Biochemist: This site poses an awkward chemical problem. It is a helical surface crowded with acidic side chains, with a few greasy patches and a loop between them. A binder has to answer the negative charge and still bury something oily. Our target is a DUF4404 family protein from Chloroflexota, and the binder is a nanobody, numbered sequentially along its chain.

Target: MADYKTLLQQLEGDLSKLAAASLDEDSRELVEGMREDIQDVLSSEAVPGFFSQRLSFFAMEFEADHPQLTALANQVINALSNMGI
Starting nanobody: QVQLQESGGGLVQAGGSLRLSCAASGRTHSLLTMGWFRQAPGKEREFVATVFSLNGVTVYADFVKGRFTLSRDNAKNMVYLQMNSLKPEDTAVYYCGARHGILGPREPEKYRYWGQGTQVTVSS

Structural biologist: Keep in mind that the structures are predicted and the binding outcomes are computed from them; nothing here is measured. In the starting model, the nanobody's Arg27, Lys110 and Arg112 pair with target acids, while Leu32, Leu54, Ile102 and Leu103 cover its less polar parts.

Biochemist: Take glycine 101 to aspartate first, in CDR3. Gly101 only grazes the target's Gly33, Asp37 and Arg54.

Structural biologist: Predicted affinity decreases greatly, and the model no longer gives a reliable placement for the new side chain. Asp101 probably suffers from charge repulsion, since Glu36 and Asp37 of the target are close by. The template stays as it was.

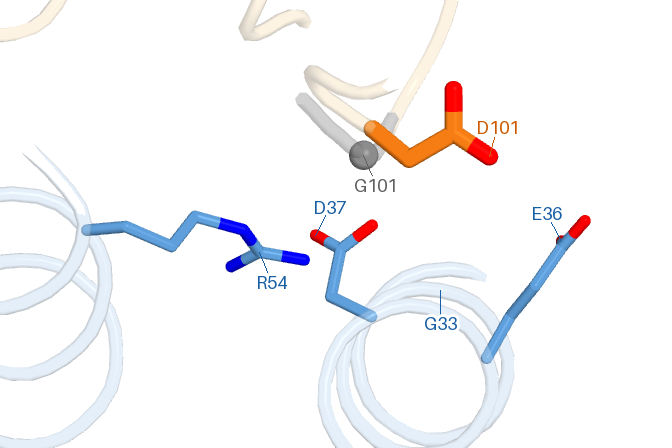
Glycine 101 to aspartate, with the target's Gly33, Glu36, Asp37 and Arg54; the old side chain is gray, the new one orange and the target's residues blue. The close-ups each come from a single predicted structure, whose polar contacts are dashed; the text counts only contacts that most of the models share.

Biochemist: The next trial pairs asparagine 55 to serine with isoleucine 102 to leucine. Asn55 rests on the target's Phe50. Ile102 touches Phe50 and Arg54, and its backbone hydrogen-bonds to Asp37.

Structural biologist: The pair is a much poorer predicted binder, with neither new residue confidently placed. Both swaps are mild, so the contacts don't explain the drop, and we can't yet say which mutation is responsible. The template is unchanged.

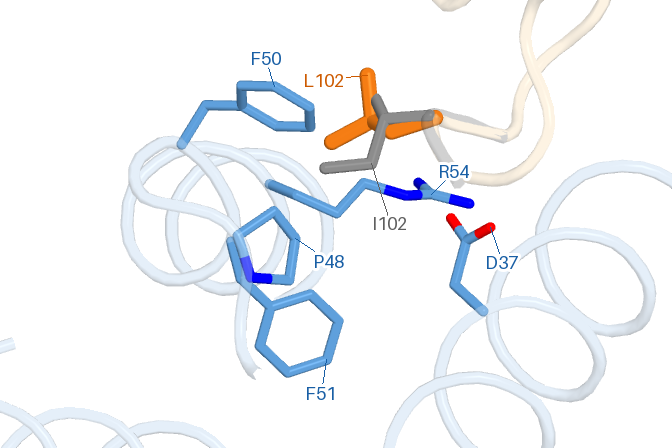
Isoleucine 102 to leucine, with the target's Asp37, Pro48, Phe50, Phe51 and Arg54.

Biochemist: What about phenylalanine 52 to serine in CDR2? Phe52 also sits against the target's Phe50.

Structural biologist: It is predicted to be harmless, leaving affinity about where it was. Ser52 makes no lasting contact with the target, so the aromatic contact seems to contribute little. Phe52 stays in the template.

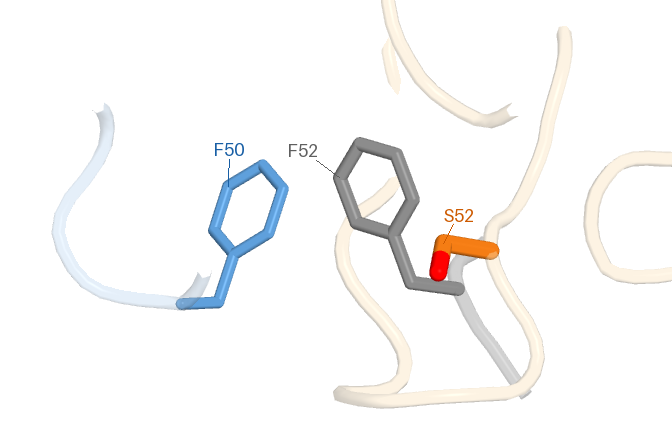
Phenylalanine 52 to serine, with the target's Phe50.

Biochemist: Now glycine 101 to lysine together with leucine 103 to aspartate. Leu103 lies against the target's Asp37, Asp40, Val41 and Pro48, and its backbone hydrogen-bonds to Asp37.

Structural biologist: The modelled interface deteriorates badly, and neither side chain is reliably placed. Asp103 would bring negative charge towards two target acids, a likely problem, but the trial doesn't separate it from Lys101. Neither mutation is kept.

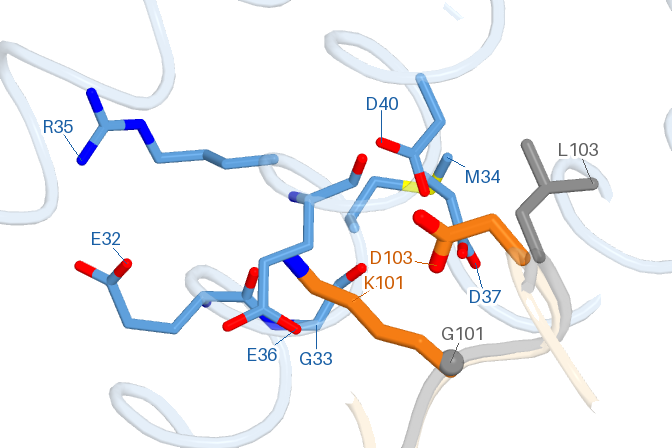
Leucine 103 to aspartate and glycine 101 to lysine, laid onto the earlier design's pose, with the target's Glu32, Gly33, Met34, Arg35, Glu36, Asp37 and Asp40.

Biochemist: Then leucine 103 to lysine with arginine 112 to histidine. Arg112 forms salt bridges with the target's Glu29 and Glu36.

Structural biologist: That combination is computed to be strongly unfavorable, again without a trustworthy pose for either residue. Histidine is mostly uncharged at neutral pH, so it may pair less well with the glutamates, and Lys103 gives up an oily side chain. Their shares can't be divided here. The template stands.

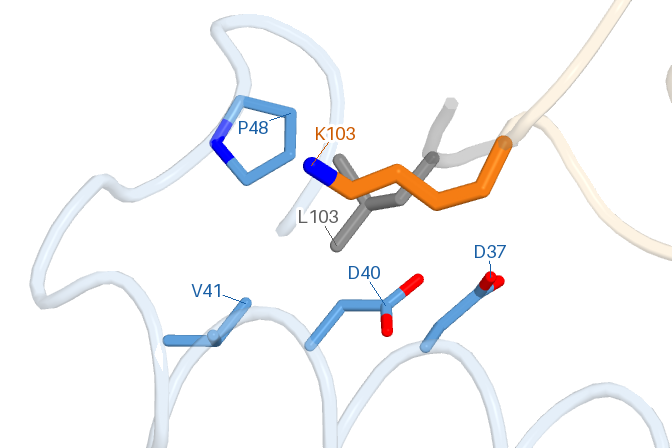
Leucine 103 to lysine, with the target's Asp37, Asp40, Val41 and Pro48.

Biochemist: Back to position 101, with glycine to serine. The glycine still has only those glancing contacts.

Structural biologist: Predicted affinity increases greatly, and Ser101 joins the template. It now touches the target's Gly33 and hydrogen-bonds to Glu36. A small, uncharged polar group probably suits this spot because it can engage the acid without repelling it.

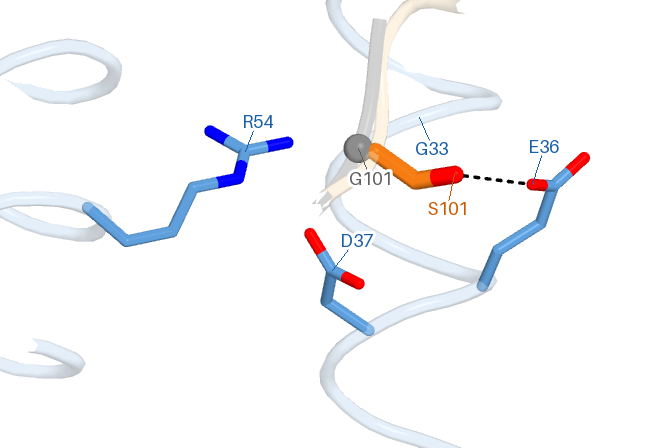
Glycine 101 to serine, with the target's Gly33, Glu36, Asp37 and Arg54.

Biochemist: On that new template, consider histidine 100 to asparagine. His100 contacts and hydrogen-bonds to the target's Glu29, and its backbone bonds to Arg54.

Structural biologist: Essentially no change is predicted. Asn100 keeps those hydrogen bonds, adds one to the backbone of Glu29 and touches Gly33. One polar side chain seems to stand in for the other. His100 remains for now.

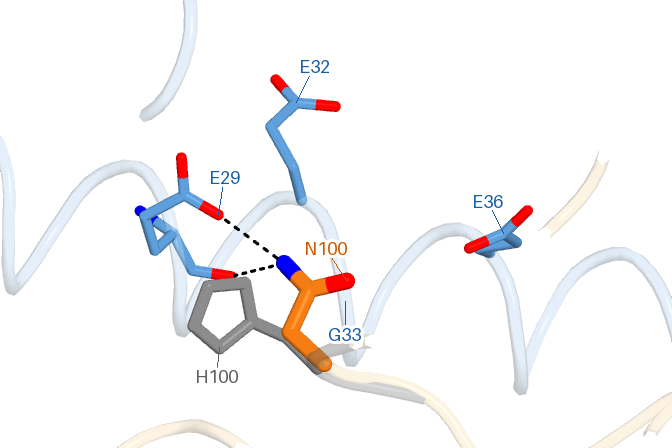
Histidine 100 to asparagine, with the target's Glu29, Glu32, Gly33 and Glu36.

Biochemist: Here is leucine 103 to lysine by itself, with the leucine's contacts as before.

Structural biologist: On its own it is still predicted to be very harmful, and the lysine has no dependable placement. Positive charge near Asp37 and Asp40 evidently doesn't make up for the lost leucine, probably because Val41 and Pro48 favor a nonpolar partner. Leu103 stays.

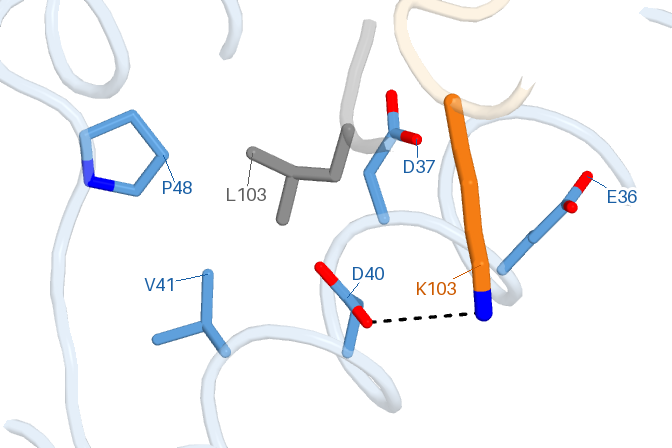
Leucine 103 to lysine, with the target's Glu36, Asp37, Asp40, Val41 and Pro48.

Biochemist: Histidine 100 to asparagine returns, this time with glycine 104 to lysine. Gly104 has no lasting contact with the target.

Structural biologist: The pair is a better predicted binder, and both mutations enter the template. Lys104 forms a salt bridge with the target's Asp40, and the binder's Lys110 gains one with Glu36. Asn100 was neutral alone, so the gain probably depends on Lys104 and its charge, though Lys104 is not tested alone.

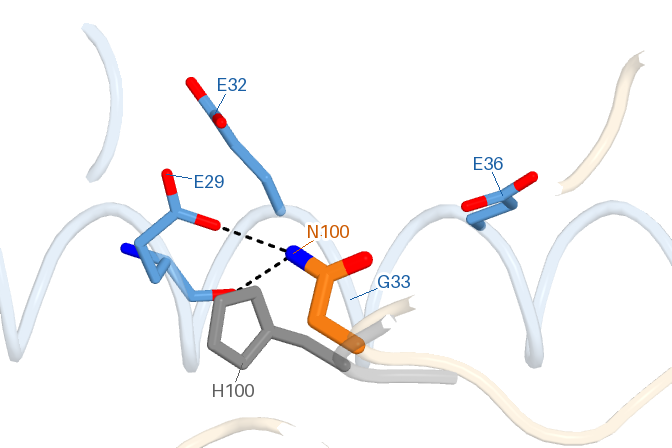
Histidine 100 to asparagine, with the target's Glu29, Glu32, Gly33 and Glu36.

Biochemist: Next, arginine 27 to asparagine with asparagine 100 to arginine. Arg27, in CDR1, forms salt bridges with the target's Glu25 and Asp26; Asn100 bonds to Glu29 and touches Gly33.

Structural biologist: Predicted affinity decreases. Arg100 does gain a salt bridge with Glu29, but Asn27 keeps only a hydrogen bond and contact with Asp26, and Lys110 loses its bridge to Glu36. Trading charge for a neutral side chain at 27 may contribute, but the two mutations aren't separated. The template holds.

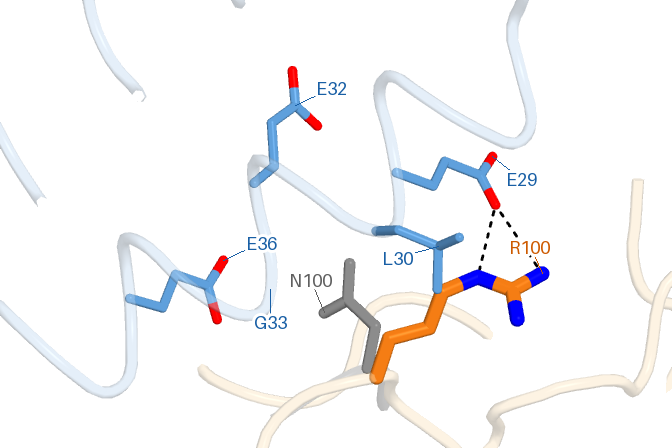
Asparagine 100 to arginine, with the target's Glu29, Leu30, Glu32, Gly33 and Glu36.

Biochemist: And arginine 99 to leucine with tyrosine 113 to asparagine? Arg99 makes only slight contact with the target's Glu36, while Tyr113 hydrogen-bonds to Glu29.

Structural biologist: The modelled interface is far worse. Neither new residue holds a steady contact, and Arg112 loses its salt bridge with Glu29. Weaker polar and charged pairing with the glutamates is a plausible cause, but the blame can't be assigned to one mutation. Both are dropped.

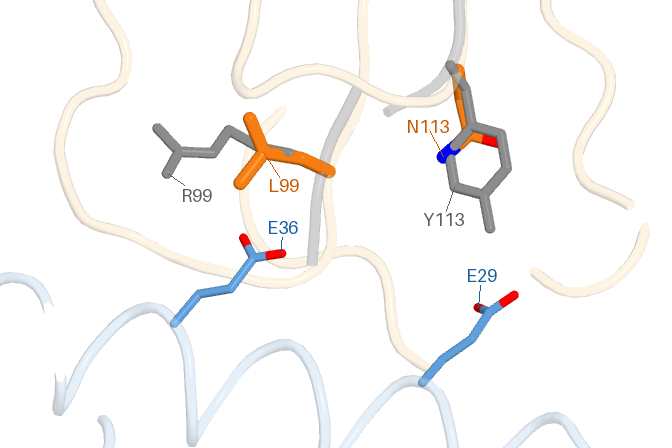
Tyrosine 113 to asparagine and arginine 99 to leucine, with the target's Glu29 and Glu36.

Biochemist: In CDR1, leucine 32 to threonine. Leu32 lies against the target's Arg54 and Phe57.

Structural biologist: It makes a poorer predicted binder. Thr32 only brushes Arg54 and no longer reaches Phe57, probably because it is smaller and more polar. Leu32 is retained.

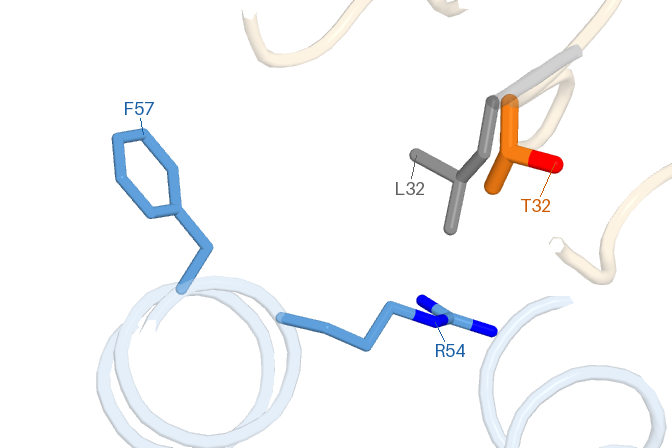
Leucine 32 to threonine, with the target's Arg54 and Phe57.

Biochemist: The same swap in CDR2, leucine 54 to threonine. Leu54 touches the target's Gln53, Arg54 and Phe57, and its backbone bonds to Gln53.

Structural biologist: This one is computed to be highly unfavorable. Thr54 keeps Phe57 but loses the other contacts, and neighboring Asn55 comes away from Phe50. Less nonpolar surface is the likely reason. The template keeps Leu54.

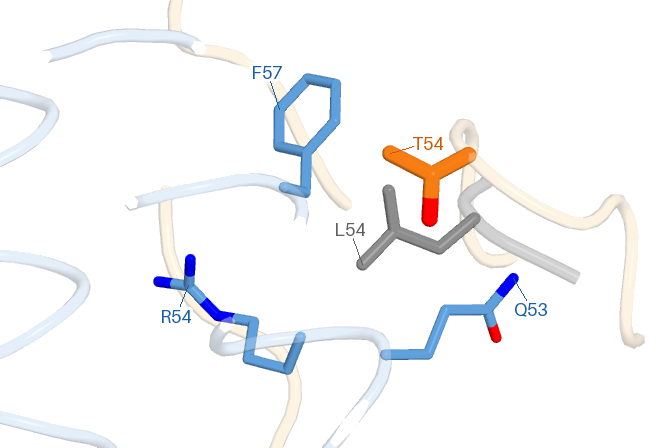
Leucine 54 to threonine, with the target's Gln53, Arg54 and Phe57.

Biochemist: Isoleucine 102 to leucine now comes alone. Ile102 still touches Phe50 and Arg54, with its backbone bonded to Asp37.

Structural biologist: Even alone, it sharply lowers predicted affinity. Leu102 keeps all those contacts, while Leu54 loses Gln53 and Asn55 loses Phe50. Those small losses don't really explain so large a drop. Ile102 remains.

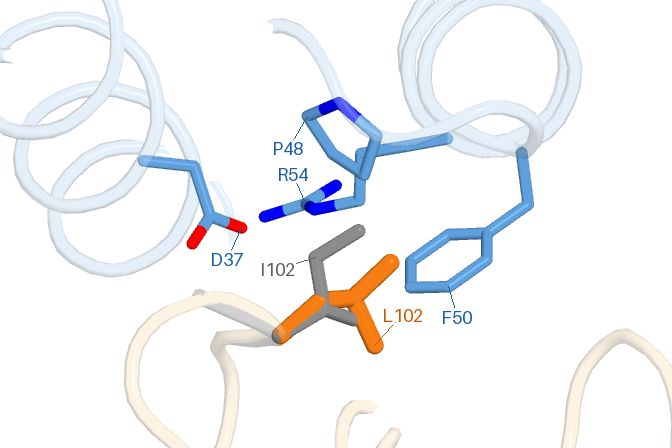
Isoleucine 102 to leucine, with the target's Asp37, Pro48, Phe50 and Arg54.

Biochemist: Arginine 99 to lysine, then, where the arginine barely meets Glu36.

Structural biologist: The result is roughly level with the template. Lys99 has no steady contact, and a few contacts of Asn100 and Ser101 disappear, yet little changes overall. Retaining the positive charge may be what matters. Arg99 is kept.

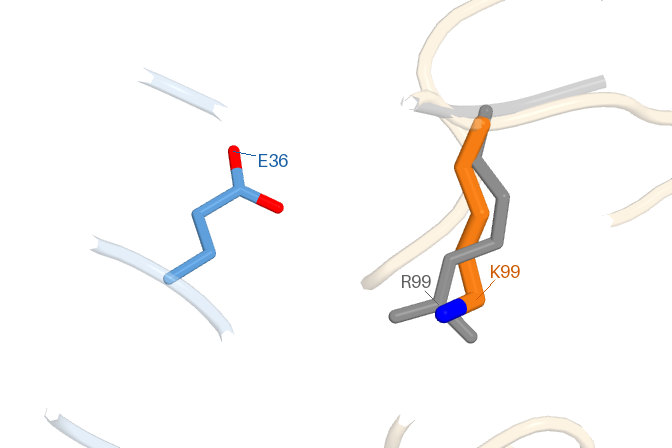
Arginine 99 to lysine, with the target's Glu36.

Biochemist: And arginine 99 to proline, at the same position?

Structural biologist: That is predicted to be very harmful, with no reliable pose for Pro99. Proline is uncharged and rigid, and either property could hurt here. The template is unchanged.

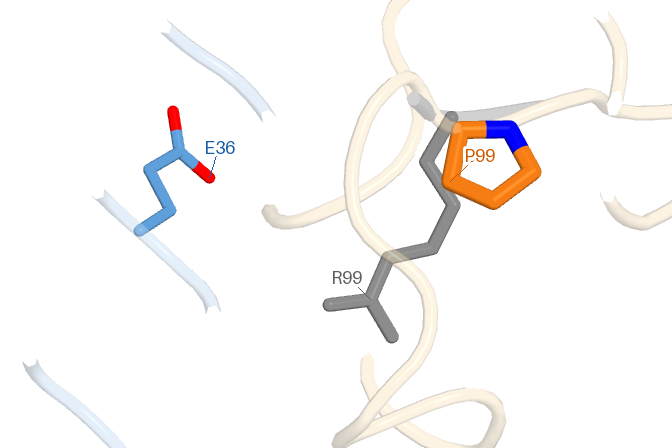
Arginine 99 to proline, with the target's Glu36.

Biochemist: So where does that leave the best design?

Structural biologist: With three mutations: histidine 100 to asparagine, glycine 101 to serine and glycine 104 to lysine. It is a far better predicted binder than the start.

Final nanobody: QVQLQESGGGLVQAGGSLRLSCAASGRTHSLLTMGWFRQAPGKEREFVATVFSLNGVTVYADFVKGRFTLSRDNAKNMVYLQMNSLKPEDTAVYYCGARNSILKPREPEKYRYWGQGTQVTVSS

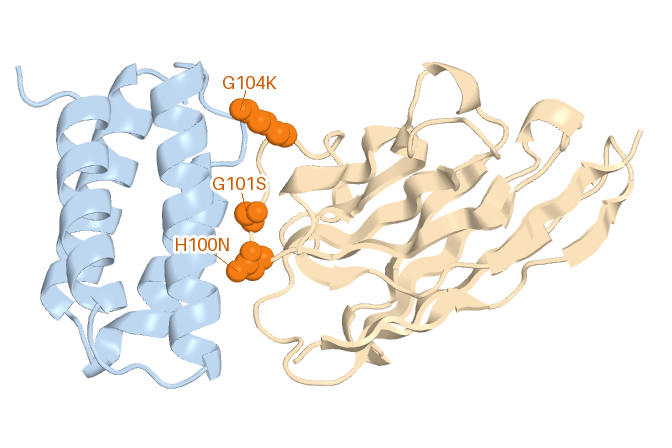
The whole final complex, with the target pale blue, the binder pale orange and the side chains that differ from the start shown as orange spheres.

Biochemist: What does this target want from a binder?

Structural biologist: The predictions favor nonpolar side chains at 32, 54, 102 and 103. Leucine suits 32, 54 and 103, while 102 is strict enough to prefer isoleucine even to leucine. Around them, positive charge fits the acids: Lys104 and Lys110 near Asp40, Arg112 near Glu29. Arg27 also pairs with acids, though its value was tested only alongside another mutation.

Biochemist: And the rest of CDR3?

Structural biologist: Position 101 favors a small polar serine, and 100 accepts histidine or asparagine. At 99, arginine and lysine are equivalent, but proline is to be avoided. So are aspartate at 101 and lysine at 103, while aspartate at 103 looks risky but was never tested alone. Phe52 appears replaceable. In short, the predictions favor placing positive charge around the oily contacts, not in place of them.